The target was the cell division protein BolA from Cellvibrionales, or possibly one domain of it.

Target sequence: MESSVRLEINKLLEKQFPNCKIKVEGDNGHYGIDITGEIFSGLNSVKRQQSVYQVINDYIKNGTIHAVIIKACTPDEI

Starting antibody Fv: VH: QVQLQESGPGLVQPSQSLSITCTVSGFSLSFVQVHWVRQSPGKGLEWLGVIIGEAIEEYNAAFISRLSISKDNSKSQVFFKMNSLQTNDTAIYFCVREDLVSPGESYWGQGTLVTVSA VL: DVLMTQTPLSLPVSLGDQASISCRSSQTLLNSNANNLLEWYLQKPGQSPKLLIYKLSNRASGVPDRFSGSGSGTDFTLKISRVEAADLGVYYCFQDGRDDYTFGGGTKLEIK

The site ran from a loop at Ser41 to Asn44, along the helical stretch from Ser45 to Ile60, to a loop and strand at Ile65 to Ile69. Antibody residues are marked VH or VL and numbered sequentially along each chain; unmarked residues belong to the target. All structures and outcomes were computed, and none was confirmed by experiment.

## Round 1: VL 31

VL N31F replaced a CDR-L1 asparagine that had no steady target contact. The edit was predicted to leave the complex about as stable, and it was not kept. The new ring lay against Gly42, apparently adding little.

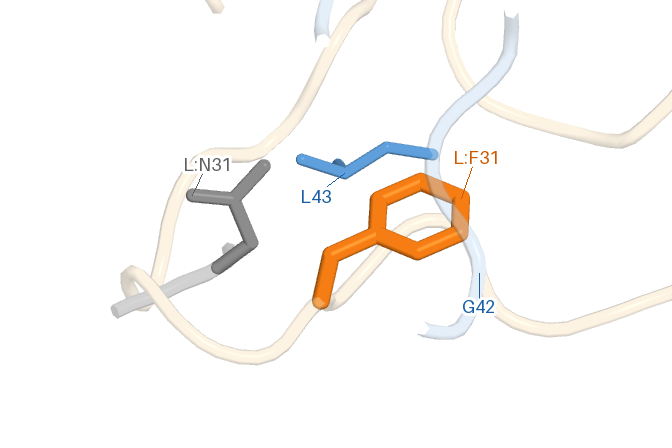
VL N31F beside Gly42 and Leu43, with the old side chain gray, the new one orange and target residues blue. Dashes in these pictures mark polar contacts in a single prediction; a bond that most other predictions lack is treated as absent in the text.

## Round 2: VL 96

VL D96S changed a CDR-L3 aspartate that met Lys47 through packing, a salt bridge and a backbone hydrogen bond. Predicted stability hardly moved, so the starting design stood. Serine retained only the backbone bond, suggesting that the charge was dispensable in this setting.

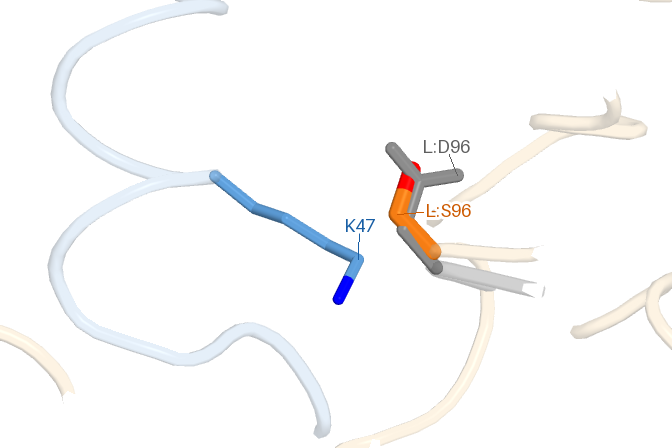
VL D96S beside Lys47.

## Round 3: VH 31 and 53

VH F31R/G53S altered a phenylalanine nestled against Tyr53, Ile60 and His66, and a glycine that grazed Tyr53. The pair was predicted to destabilize the complex greatly and was dropped. No reliable binding arrangement emerged. Either a charge on that largely nonpolar patch or the loss of glycine's flexibility could have been responsible.

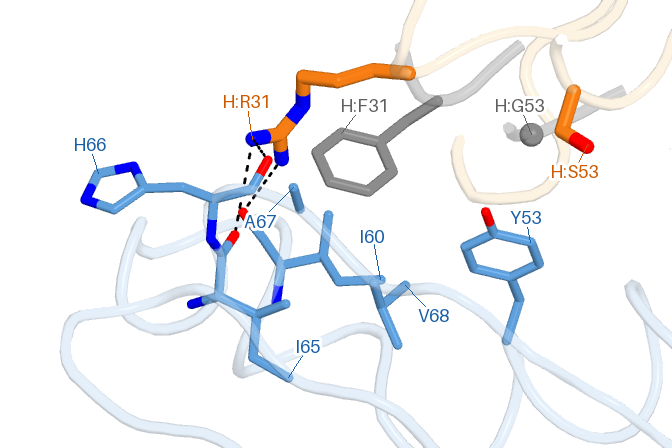
VH F31R/G53S with Tyr53, Ile60 and Ile65 to Val68.

## Round 4: VH 52

VH I52P replaced a CDR-H2 isoleucine resting on Val46 and Gln49. Severe destabilization was predicted, and the edit was discarded. The antibody could not be placed with confidence. Proline may have both removed packing and distorted the loop's backbone.

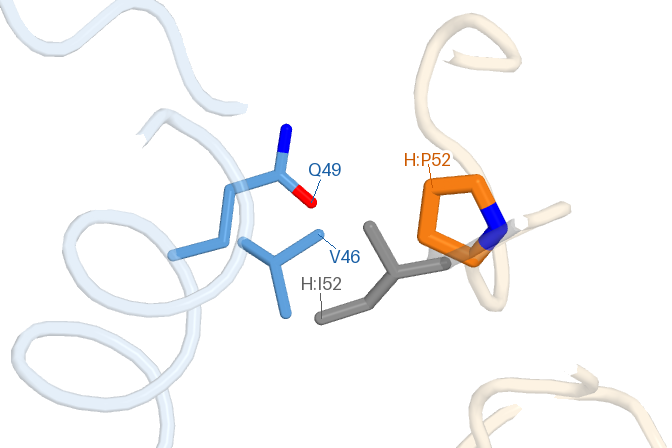
VH I52P near Val46 and Gln49.

## Round 5: VL 98

VL R98Y exchanged a CDR-L3 arginine that only brushed Asn44. It was predicted to stabilize the complex and became the running best. The tyrosine's backbone hydrogen-bonded to Asn44, and VL Ser32 bonded to the Ser41 backbone, while VH contacts shifted, including the loss of packing on Ile69. Since the new bond at this position used the backbone, the ring probably helped indirectly, by changing how the loop sat.

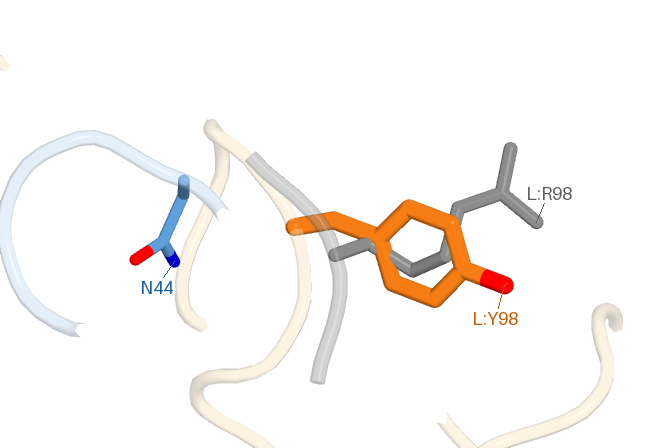
VL R98Y beside Asn44, with the old binder laid onto the new pose.

## Round 6: VH 100

VH L100T shortened a CDR-H3 leucine that lay against Tyr53. The change was predicted to destabilize the complex, so leucine stayed. Threonine touched Gln50 as well as Tyr53, but its smaller, more polar side chain probably covered the aromatic ring less well.

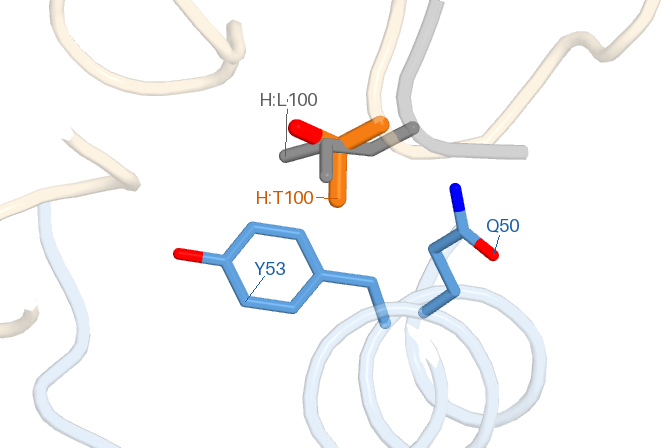
VH L100T with Gln50 and Tyr53.

## Round 7: VH 56

VH I56L reshaped a CDR-H2 side chain in contact with Gln49. With no appreciable change in predicted stability, the running best stood. Leucine held Gln49 and also reached Ser45, so either aliphatic shape seemed to serve.

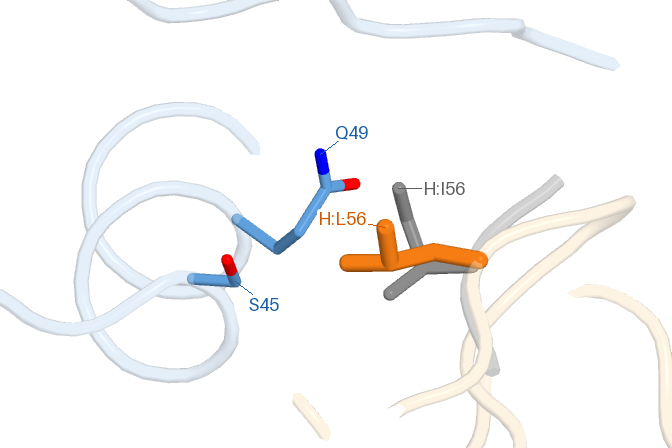
VH I56L with Ser45 and Gln49.

## Round 8: VH 30

VH S30T added a methyl group to a CDR-H1 serine at the fringe of Tyr53 and His66. The edit was predicted to be neutral and was left out. Threonine merely skimmed His66, as suited a peripheral position. Elsewhere, VH Phe31 reached Ile65 and VL Ser32 lost its bond to Ser41.

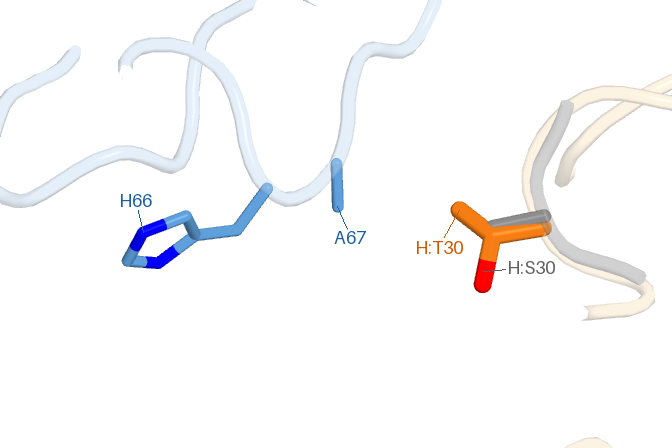
VH S30T near His66 and Ala67.

## Round 9: VH 58 and 101

VH E58W/V101T replaced a glutamate that hydrogen-bonded to Ser45 and a valine lying against Tyr53, Gln54 and Asn57. Together they were predicted to destabilize the complex, and neither was kept. Tryptophan settled on Asn44 and Val46, while threonine shifted toward Ile60 and Lys61. VL contacts with Ser41, Asn44 and Lys47 were lost, suggesting a displaced light chain, though neither edit could be singled out.

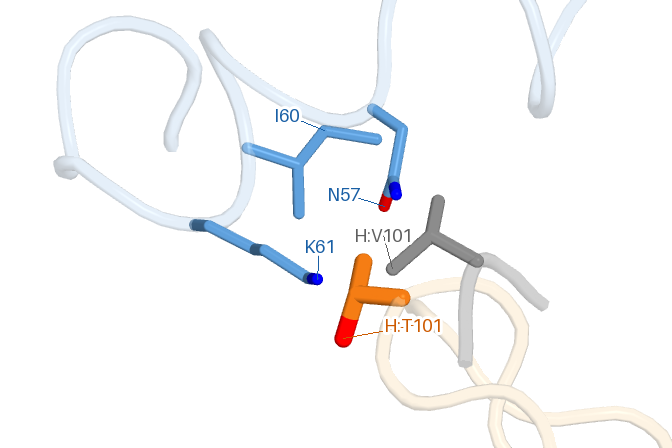
VH V101T with Asn57, Ile60 and Lys61, the old binder laid onto the new pose.

## Round 10: VH 52 and VL 96

VH I52E/VL D96S changed the isoleucine on Val46 and Gln49, along with the aspartate that paired with Lys47 and bonded through its backbone to Asn44. The combination was predicted to destabilize the complex sharply and was rejected. It yielded no dependable docked structure. VL D96S had been tolerated in the starting design, so a charge against nonpolar Val46 was the likelier cause.

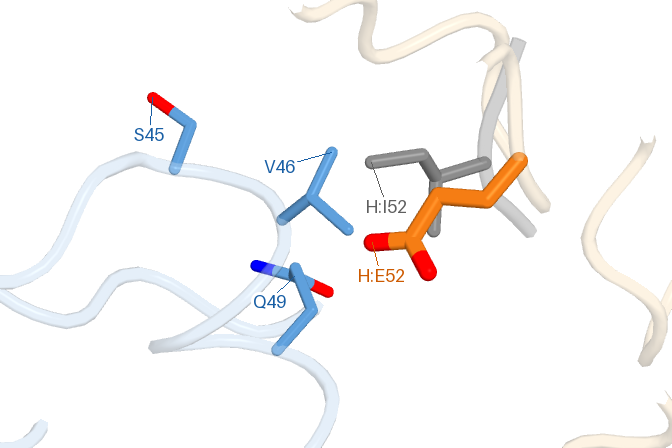
VH I52E near Ser45, Val46 and Gln49.

## Round 11: VH 56 and VL 96

VH I56L/VL D96E combined the earlier swap at the Gln49 contact with a lengthening of the acid paired with Lys47. The complex was predicted to be about as stable as the running best, which remained in place. Leucine again reached Ser45, and glutamate preserved the salt bridge and the backbone bond to Asn44. The position apparently accommodated either acid.

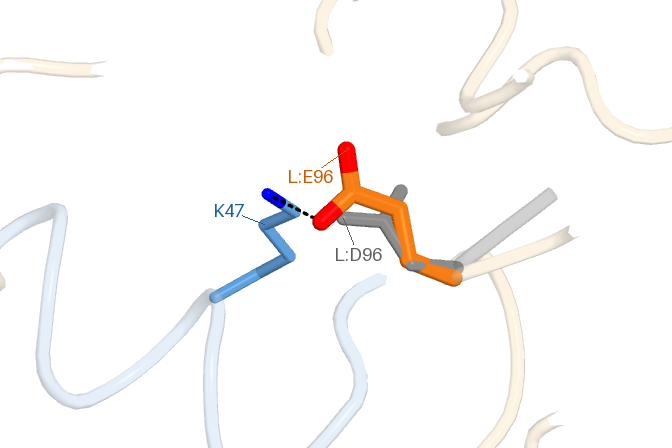
VL D96E beside Lys47.

## Round 12: VL 37

VL L37Y enlarged a CDR-L1 leucine that rested on Lys47. This edit was predicted to stabilize the complex and joined VL R98Y in the running best. Tyrosine stayed on Lys47, where a ring could plausibly cover more of the long lysine side chain. Backbone-mediated hydrogen bonds appeared between VL Asp96 and Lys47 and between VL Asn31 and Gly42, although VL Ser32 released Ser41.

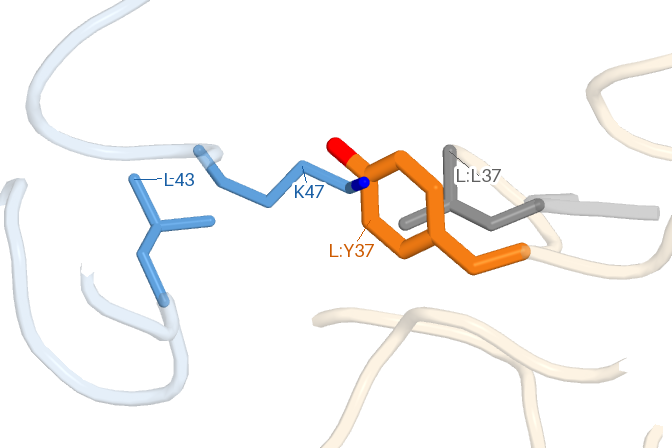
VL L37Y with Leu43 and Lys47.

## Round 13: VH 31 and VL 33

VH F31Q/VL N33L replaced the phenylalanine on Tyr53, Ile60 and His66, and an asparagine in glancing contact with Leu43. Destabilization was predicted, and both edits were set aside. Glutamine touched only Ile60, bonding to its backbone, while leucine packed against Ile39 and Leu43. The lost aromatic coverage may have outweighed these gains, but the VL bonds gained in round 12 also vanished, and the edits were not tested separately.

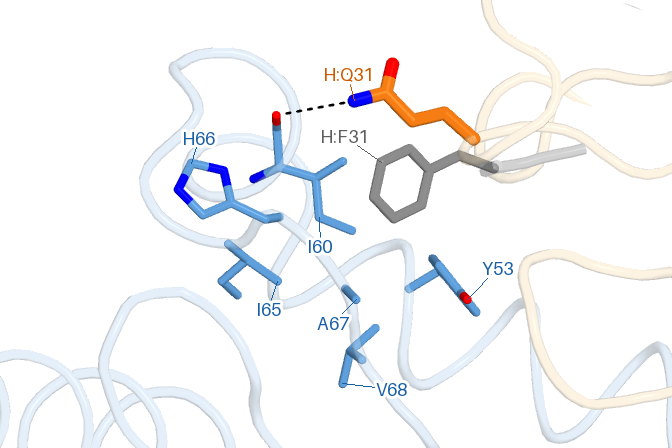
VH F31Q with Tyr53, Ile60 and Ile65 to Val68.

## Round 14: VH 52 and VL 31

VH I52L/VL N31F changed the isoleucine then touching Ser45, Val46 and Gln49, and the asparagine bonded to the Gly42 backbone. The pair was predicted to stabilize the complex, and both entered the running best. Leucine held Val46 and Gln49, while phenylalanine only grazed Gly42 and Leu43. VL Ser32 regained Ser41, and the VL Gly97 backbone bonded to Asn44 as VL Tyr101 let go. A subtle reseating may have helped, but the contacts did not show which edit mattered.

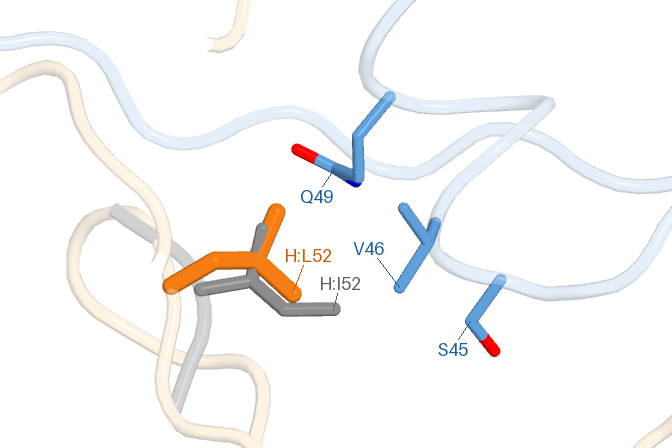
VH I52L with Ser45, Val46 and Gln49.

## Round 15: VL 96

VL D96A trimmed the aspartate that formed a salt bridge with Lys47 and backbone bonds to Asn44 and Lys47. It was predicted to destabilize the complex greatly, so aspartate stayed. Alanine retained only the Lys47 backbone bond, and the VL Gly97 and VL Tyr98 backbones also lost Asn44, despite new bonds nearby. Given serine's earlier neutrality, charge alone was an incomplete explanation. A polar side chain may have supported the loop, or the salt bridge may have mattered more in this later design.

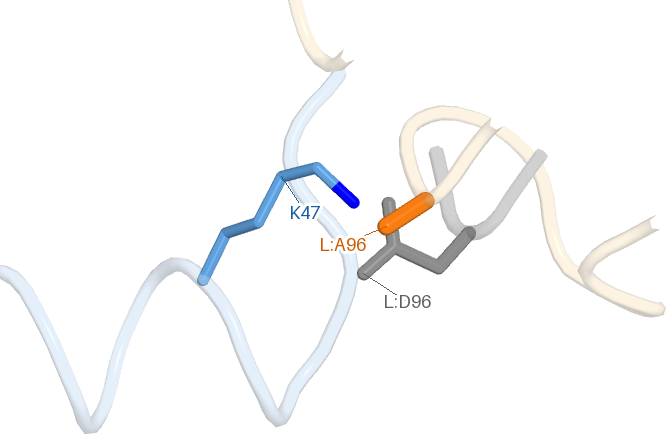
VL D96A beside Lys47.

## Round 16: VH 54

VH E54D shortened a CDR-H2 glutamate at the edge of Val68 and Ile69. The shorter acid was predicted to destabilize the complex and was not adopted. It hydrogen-bonded to Gln49, while VH Ile56 lost its packing there, perhaps an unfavorable trade.

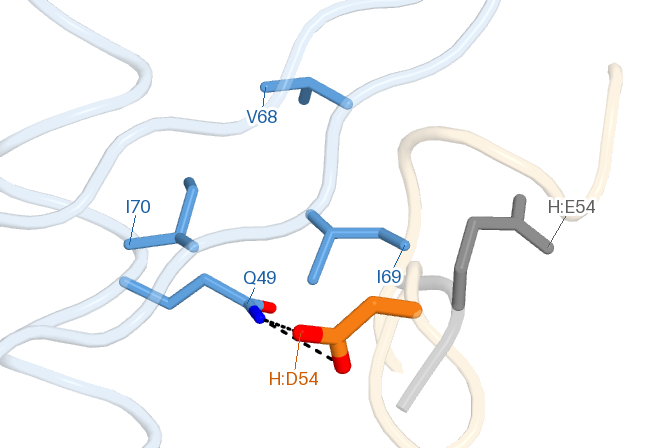
VH E54D with Gln49, Val68, Ile69 and Ile70.

## What the target wants

The best design came from round 14 and carried VH I52L and VL N31F/L37Y/R98Y. It was predicted, with a confidently modelled interface, to form a far more stable complex than the starting antibody.

Final design: VH: QVQLQESGPGLVQPSQSLSITCTVSGFSLSFVQVHWVRQSPGKGLEWLGVILGEAIEEYNAAFISRLSISKDNSKSQVFFKMNSLQTNDTAIYFCVREDLVSPGESYWGQGTLVTVSA VL: DVLMTQTPLSLPVSLGDQASISCRSSQTLLFSNANNYLEWYLQKPGQSPKLLIYKLSNRASGVPDRFSGSGSGTDFTLKISRVEAADLGVYYCFQDGYDDYTFGGGTKLEIK

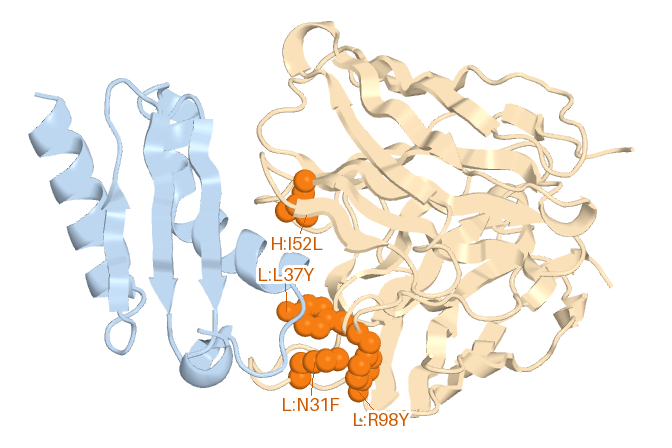
The final complex, with the target pale blue, the binder pale orange and side chains that differ from the start as orange spheres.

On VH, the predictions favored nonpolar coverage: VH Phe31 over Tyr53, Ile60 and His66, VH Leu100 and VH Val101 on Tyr53, and aliphatic residues at VH 52 and VH 56 against the Val46 and Gln49 patch. VH Glu58 supplied a hydrogen bond to Ser45.

On VL, they favored tyrosine at VL 37 and an acid at VL 96 around Lys47, with tyrosine at VL 98 and the CDR-L3 backbone bonded to Asn44. They argued against proline at VH 52, threonine at VH 100, aspartate at VH 54 and alanine at VL 96. Less certainly, because those edits came in pairs, they also disfavored polar or charged residues at VH 31 and VH 52, and tryptophan at VH 58 combined with threonine at VH 101.